Researcher: The target is an aldehyde dehydrogenase from Cyanobacteriota.

Target sequence: MQIHKTQKKNKKYKKIIQLKNIEIYLKNNPPQSDLEFVESCFNKPFSKQKKIALTIRCSIAKLGQVDSKFIRANSSFENLAWLPYWKNCGDIRFYTEDFVEVIESELQIQFTEKQLRNASVRDPDLHPEMKINEFIREFYSWYNLNYF

Starting minibinder: FNVDMDAFYEASAKDPSISENDKRAILFLWGDVKHLKMLTSKAKAKYESGEEVTEDDISQIEDVSERIETKWEALKKSL

Here is the predicted structure of the unmutated complex.
């Protein structure tokens, strides 16, 4: 058996497992509307809160390779462990940097070192039990203090 | 990796000649080094207690080590 053929078979097997894991996630996480998602994050949300909530939702979904409608506000980051990037194995180990970078890309901003160093937001990598809506509220508070 | 990252980060954060992009890169590198210390301490504690140091434990250390080396080489070129 050629080394190339073995490597190609291993890639196919890994892709199949990833697709099955995504299917498990989708089965257990039915779609949630943008309105329901935002209202789970903030009471009577105004436009800036809505933008931040949906931007973070899209950032999570992009890293997890699923449509954002399947990211539910009351889910923990631990519940995302079926998805690419969000699982513990096989991904870049310090993914907090990758998450920050995707959020910056979606917001079209770049946080300074001082802003990041002083961030009061819990790291999902250290707090997998934290709910997505809790992270969004903490992020909004920190973001609002630094950008108004 | 033998750089004193605590001292390097603290000095670079105060240095106005270092670009904002480089300051961010140094912050993230500092975090990777602390993460590596945590992973190696965990593996050492497992070894000393008689618990198996798994292939996953070693792979995590190797991945972070490679990430650190890659970032350090890029940073040296940028500075």
């Amino acid at each position: 058996m050629q080394i190339h053929k073995t490597q190609k078979k291993n890639k196919k097997y890994k892709k199949i497992i990833q697709l099955k894991n995504i299917e498990i996630y989708l089965k257990n996480n039915p779609p949630q509307s943008d309105l329901e998602f935002v209202e789970s994050c903030f009471n009577k949300p105004f436009s800036k809160q809505k933008k931040i909530a949906l931007t973070i939702r899209c950032s999570i979904a992009k890293l997890g390779q699923v449509d954002s409608k399947f990211i539910r506000a009351n889910s923990s980051f631990e519940n995302l462990a079926w998805l690419p990037y969000w699982k513990n194995c096989g991904d870049i180990r310090f993914y907090t940097e990758d998450f920050v970078e995707v959020i910056e890309s979606e917001l079209q901003i770049q946080f300074t070192e001082k802003q990041l160093r002083n961030a009061s937001v819990r790291d999902p990598d250290l707090h997998p039990e934290m709910k997505i809506n809790e992270f969004i509220r903490e992020f909004y508070s920190w973001y609002n203090l630094n950008y108004f | 990796f033998n750089v004193d990252m605590d001292a390097f980060y603290e000095a670079s954060a105060k240095d106005p000649s270092i670009s904002e992009n480089d300051k961010r890169a140094i912050l993230f590198l500092w975090g990777d080094v602390k993460h590596l210390k945590m992973l190696t301490s965990k593996a050492k504690a497992k070894y000393e207690s008689g618990e198996e140091v798994t292939e996953d434990d070693i792979s995590q250390i190797e991945d972070v080590s490679e990430r650190i080396e890659t970032k350090w080489e890029a940073l040296k070129k940028s500075l």

Modeller: Every structure and outcome here is computed, not measured in an assay.

Researcher: What happens to binding in the binder's A13R+K23L variant?

Modeller: It likely goes up, so this becomes the parent sequence. In helix 1, A13 only grazes target E113, whereas arginine packs against target R117 despite their like charges. In helix 2, leucine rests on E113 as lysine did. Binder Y9 loses its hydrogen bond to R117, and the contacts don't show which replacement helps.

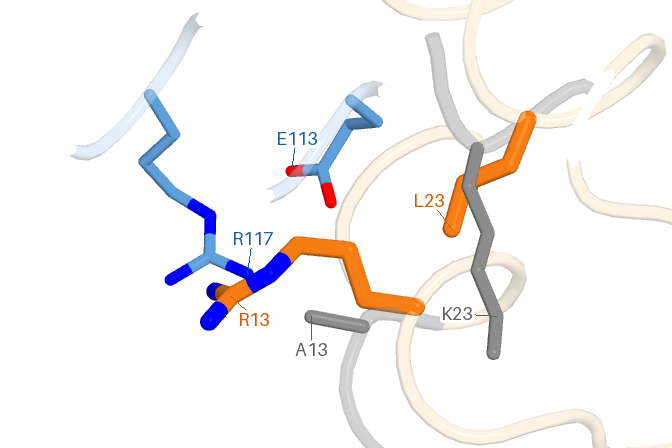
A13R+K23L beside target E113 and R117, with old side chains gray, new ones orange and target residues blue. Only one of the repeated predictions is pictured each time, with dashes for its possible hydrogen bonds; a bond that most other predictions lack is treated as absent in the text.

Researcher: Choose one label for L23Q+R24D+R67S: beneficial, detrimental, or neutral.

Modeller: Strongly detrimental, by prediction, with no reliable pose. In the parent, helix 2's R24 forms a salt bridge with target E104 and a hydrogen bond to the F111 backbone, while helix 3's R67 pairs with target D98. Aspartate would probably repel E104, serine is short for reaching D98, and glutamine makes the contact with E113 more polar.

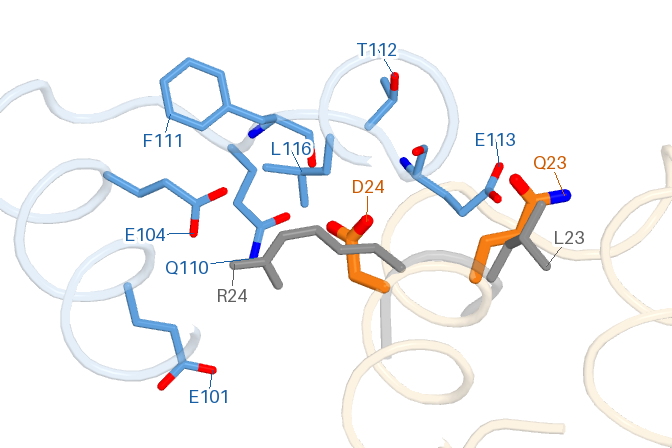
R24D and L23Q overlaid on the parent's pose, near target E104, F111 and E113.

Researcher: Does binding survive N21T+R24T+F28A intact?

Modeller: No, it is predicted to weaken sharply, and the binder's placement becomes uncertain. N21 only brushes target Q110, but F28, also in helix 2, lies against target E97, V100 and L116. Losing that ring along with R24's charge plausibly removes both hydrophobic and polar anchoring.

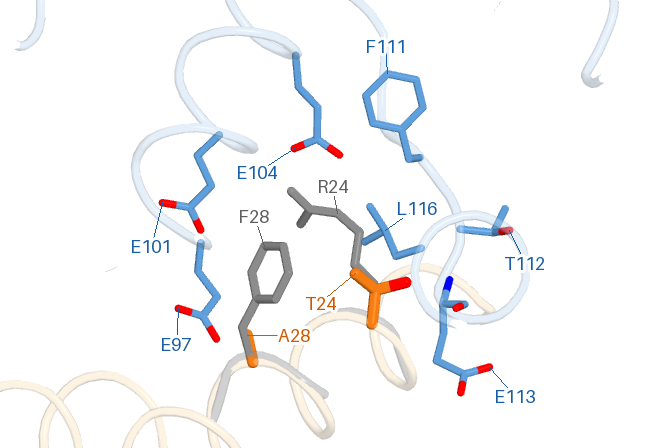
R24T and F28A overlaid on the parent's pose, near target E97, E104 and L116.

Researcher: Is the R24I+Q60N variant going to bind the target worse?

Modeller: Yes, far worse in the prediction, without a trustworthy pose. Isoleucine cannot supply R24's salt bridge or side-chain hydrogen bond. That is my main suspect, although asparagine also shortens the helix 3 side chain touching target R93.

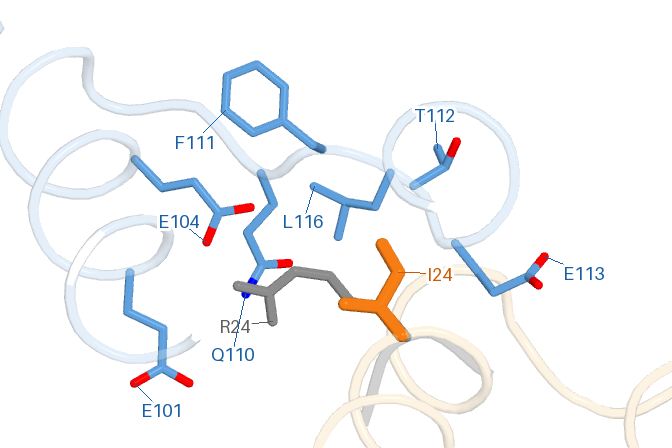
R24I overlaid on the parent's pose, near target E104, Q110 and F111.

Researcher: With L27Y+K34R+Q60H, does the binder become less sticky toward the target?

Modeller: No, it is predicted to become much stickier, and this is the new parent sequence. In helix 2, tyrosine keeps leucine's contacts with target E113 and L116, reaches R117, and hydrogen-bonds to the L116 backbone. R34 meets target L126, where lysine had no stable partner, and H60 takes over the contact with R93.

The pose shifts, bringing binder H35 onto target D125 and M38 onto L126, though binder D32 nears the like-charged D125 and R24 leaves Q110. The broader footprint may explain the gain, but no replacement is isolated.

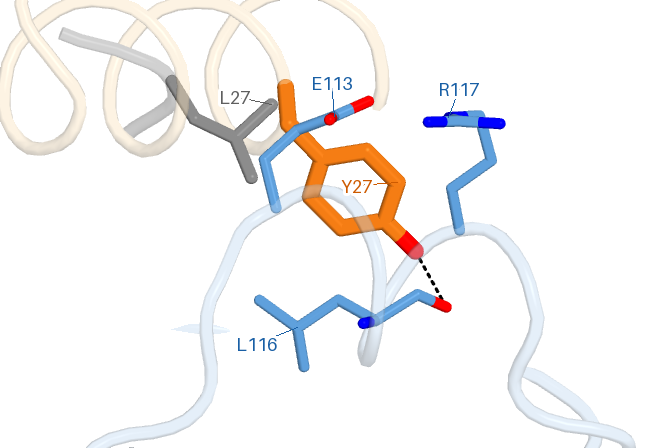
L27Y beside target E113, L116 and R117.

Researcher: Y27T+R67N would impair recognition of the target. True?

Modeller: True, recognition is expected to suffer badly, and no dependable pose emerges. Threonine lacks the reach of Y27's ring and hydroxyl. Asparagine lacks the charge that pairs R67 with target D98, and offers less surface to target Y95. Either loss could matter.

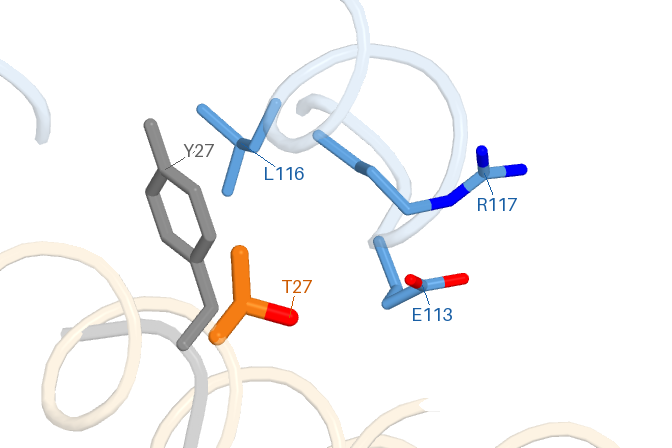
Y27T beside target E113, L116 and R117.

Researcher: What happens to binding with H35L+H60Y?

Modeller: It likely stays put, and the parent sequence stands. Leucine in helix 2 keeps histidine's contacts with target Y95 and D125 and adds L126. Tyrosine rests on target R93 as H60 did. Both sites seem to accept another side chain that preserves the packing.

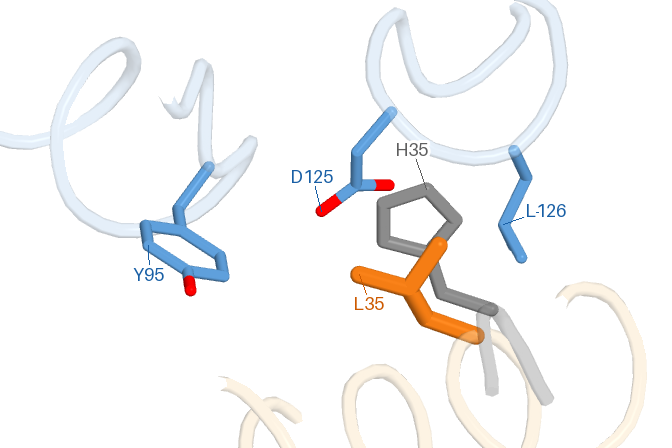
H35L beside target Y95, D125 and L126.

Researcher: Which label fits F28N+H60Y+R67Y: beneficial, detrimental, or neutral?

Modeller: The prediction is strongly detrimental, with no convincing pose. H60Y was tolerated in the previous step, so suspicion falls on the others. Asparagine puts a small polar group against target V100 and L116, and tyrosine cannot replace R67's salt bridge to D98.

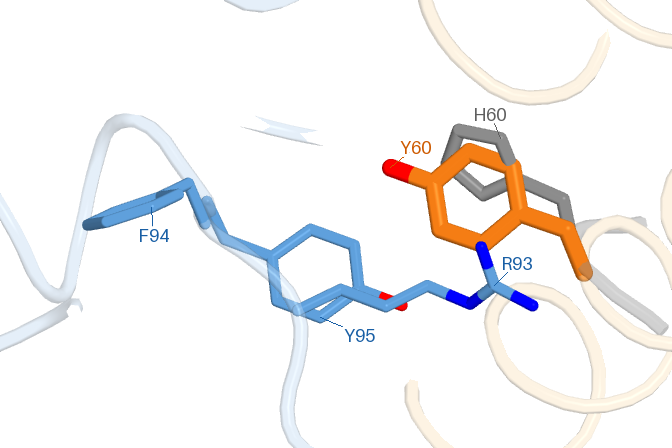
H60Y overlaid on the parent's pose, near target R93, F94 and Y95.

Researcher: Does binding come through E20D+L23F+R34K intact?

Modeller: No, modelled binding weakens greatly. In helix 2, E20 lies against target T112 and hydrogen-bonds to the E113 backbone, while the shorter aspartate only skims T112. Phenylalanine still meets E113, but K34 loses target L126. Binder R13 also leaves R117, and D63 loses its salt bridge to R93, although D56 gains a backbone hydrogen bond there. The damage may be cumulative.

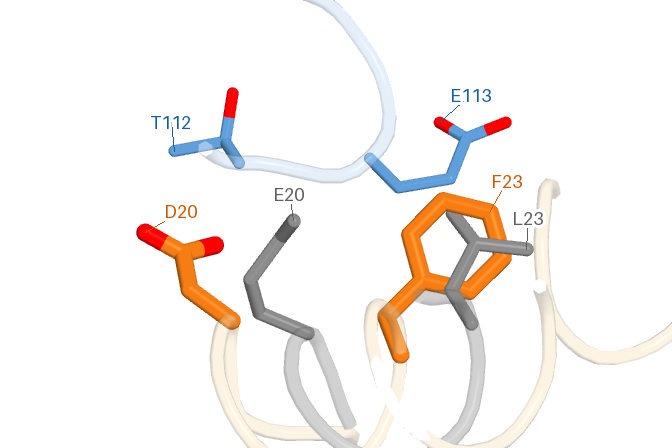
E20D and L23F beside target T112 and E113.

Researcher: Will E20R+R24H+D56Q bind the target worse?

Modeller: Yes, much worse, as computed. R20 finds no lasting partner. H24 hydrogen-bonds to target E104 and touches Q110, but lacks arginine's salt bridge and its bond to the F111 backbone. In helix 3, Q56 trades a salt bridge with target R93 for contact with G90. Binder R34 and M38 also leave L126. Neutral polar groups seem poor substitutes for these charge pairs.

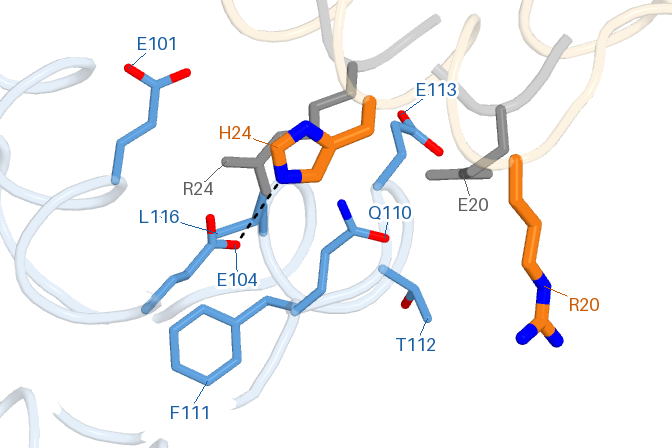
R24H and E20R near target E104, F111, T112 and E113.

Researcher: Does M38R+R67K make the binder less sticky?

Modeller: Yes, less sticky in the prediction. At helix 2's position 38, arginine swaps methionine's packing on target L126 for a salt bridge to D125, but sits near the positive R93. K67 holds neither Y95 nor D98. The pose shifts, with binder R34 leaving L126 and H35 leaving Y95, so the new salt bridge apparently fails to repay the losses.

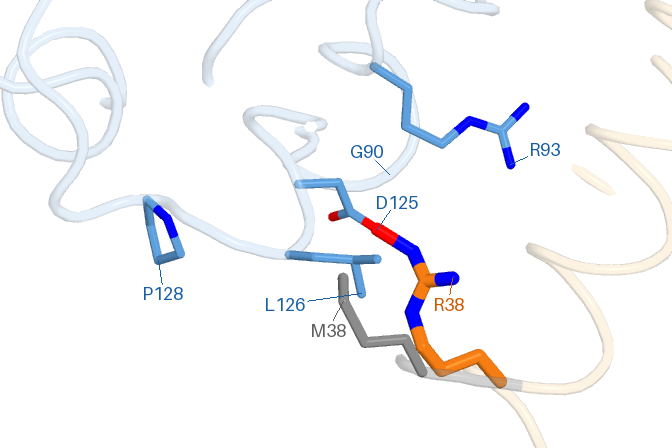
M38R near target R93, D125 and L126.

Researcher: Y9G+D56E+H60D would impair recognition. True?

Modeller: True, a large impairment is predicted. E56 keeps the salt bridge to target R93 and D60 adds another. However, glycine removes Y9's packing and hydrogen bond with target E113 and may loosen helix 1. Binder R13 now pairs with E113, while R34 loses L126. Extra charge pairs do not rescue this combination.

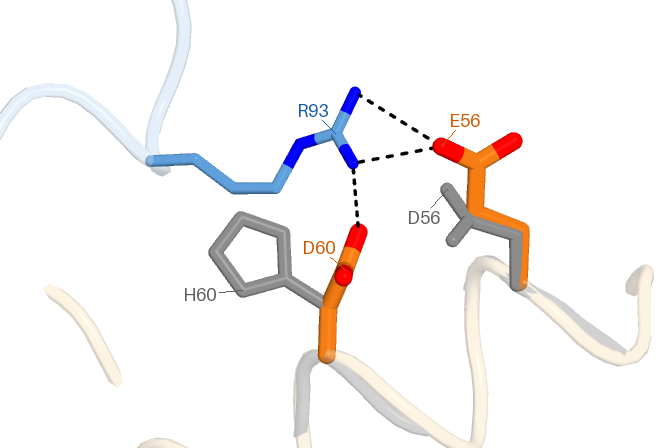
H60D and D56E beside target R93, with the parent overlaid on the new pose.

Researcher: What happens to binding with L23V+Y27H+F28V?

Modeller: It likely drops steeply, and no pose is credible. All these helix 2 side chains shrink, probably leaving gaps against target V100, E113, L116 and R117. Valine also favors helices less than leucine does.

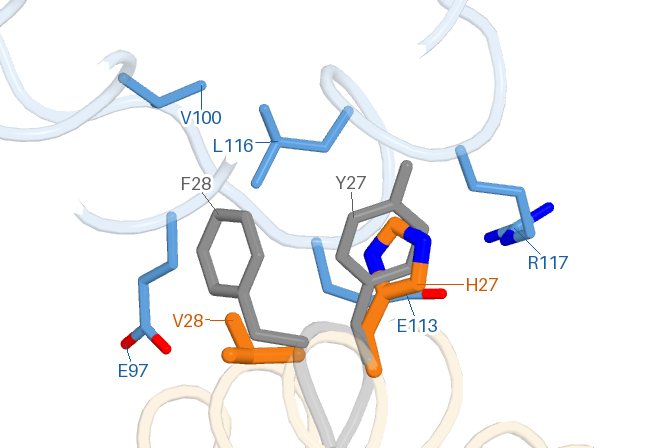
Y27H and F28V overlaid on the parent's pose, near target V100, L116 and R117.

Researcher: Is E20L+D63S beneficial, detrimental, or neutral?

Modeller: Neutral, by prediction, so neither replacement is kept. Leucine gives up E20's contacts with target T112 and E113. In helix 3, serine exchanges D63's salt bridge with target R93 for a hydrogen bond to Y95, and binder M38 gains target P128. The old contacts are either dispensable or offset by the new ones.

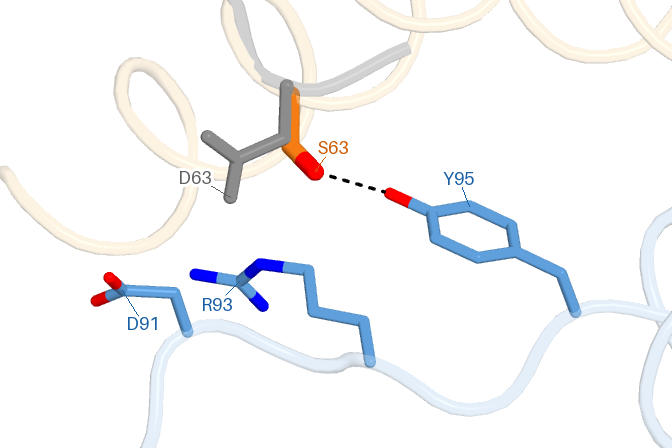
D63S near target D91, R93 and Y95.

Researcher: Does binding survive K42L+V64A+R67K intact?

Modeller: No, it is expected to weaken severely. In helix 2, K42 scarcely reaches target P128, while leucine settles on I92. In helix 3, A64 keeps little of valine's contact with target Y95, and K67 retains the D98 salt bridge but loses Y95. The pose shifts, binder R34 leaving L126 and H35 leaving D125. Packing around Y95 may help hold the binder in register.

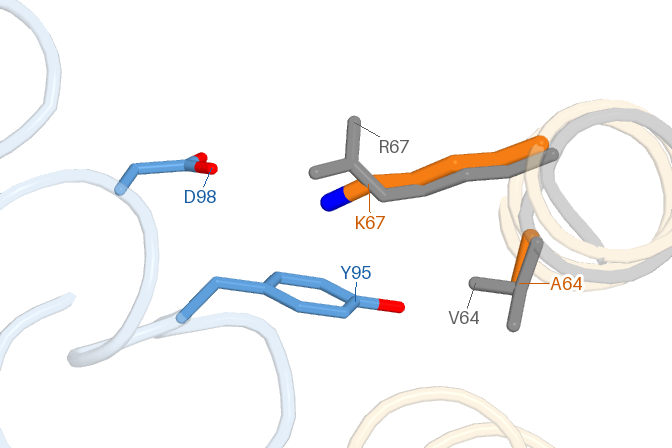
R67K and V64A beside target Y95 and D98, with the parent overlaid on the new pose.

Researcher: Is R13S+A45S going to bind worse?

Modeller: No, predicted binding is about equal, and the parent sequence stays. Serine drops R13's packing on target E113 and R117, but also its like-charge proximity to R117, and these may cancel. Position 45 in helix 2 has no persistent contact either way.

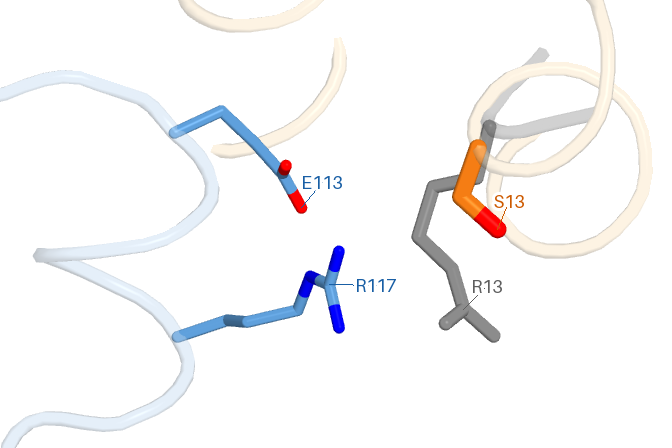
R13S near target E113 and R117.

Researcher: With Y9K+R13N+R34I, does the binder become less sticky?

Modeller: Yes, far less sticky, as modelled. K9 replaces tyrosine's packing and hydrogen bond on target E113 with a salt bridge, but approaches the positive R117. N13 and I34 lose their predecessors' contacts. Binder L23 also leaves E113, F28 leaves V100, and Y27 loses its bond to the L116 backbone. Since R13 could be spared before, positions 9 and 34 are the likelier causes.

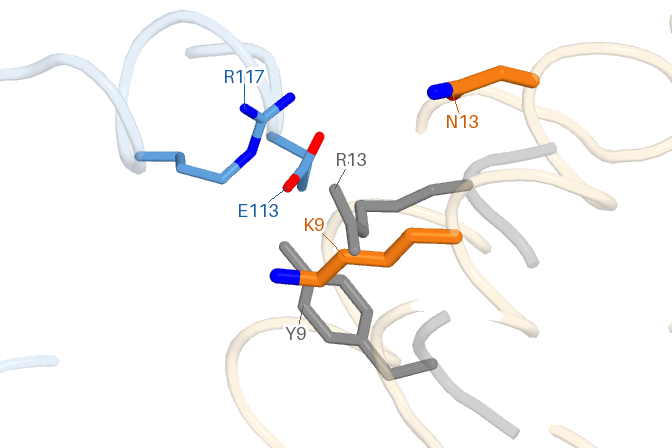
Y9K and R13N near target E113 and R117, with the parent overlaid on the new pose.

Researcher: R13S+L23K+Y27L would impair recognition. True?

Modeller: True, predicted recognition falls sharply. S13 hardly reaches target E113, and K23 still rests on it. L27 keeps E113 and L116 but loses R117 and the backbone hydrogen bond. The pose shifts, separating binder R34 from L126 and H35 from D125. R13S was tolerated earlier, which points to the reversions at 23 and 27 without separating them.

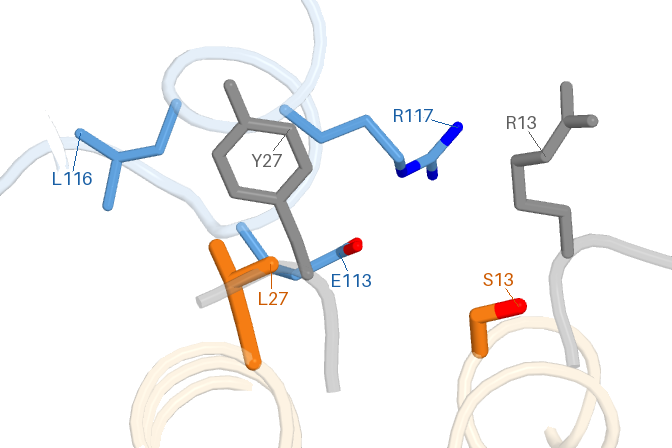
Y27L and R13S near target E113, L116 and R117.

Researcher: Which design comes out best overall?

Modeller: The one carrying A13R+K23L+L27Y+K34R+Q60H, which is predicted to bind far better than the start, with a confidently modelled interface.

Its sequence is: FNVDMDAFYEASRKDPSISENDLRAIYFLWGDVRHLKMLTSKAKAKYESGEEVTEDDISHIEDVSERIETKWEALKKSL

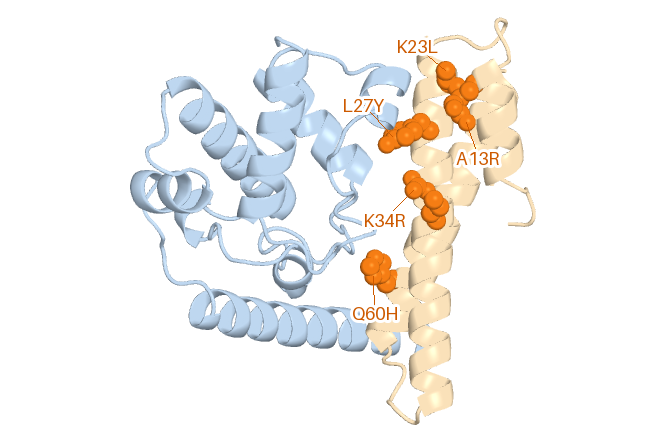
The final complex, with the target pale blue, the binder pale orange and side chains that differ from the start as orange spheres.

Researcher: What does this target want from a binder?

Modeller: The predictions favor large side chains on helix 2: arginine at 24 for target E104 and the F111 backbone, tyrosine at 27 for L116 and R117, and phenylalanine at 28 for V100 and L116. Binder Y9 and L23 cover target E113, while R34 and M38 extend the interface to L126. On helix 3, they favor V64 and R67 against target Y95, with R67, K71 and D56 pairing with target D98, E97 and R93, respectively.

Binder positions 13, 20, 35, 45, 60 and 63 each tolerate some change. Because the replacements come in groups, individual roles remain inferences, but the predictions argue against shrinking the aromatics at 9, 27 and 28, replacing arginine at 24, 34 or 67, even with lysine at the latter two, or sacrificing packing for another salt bridge.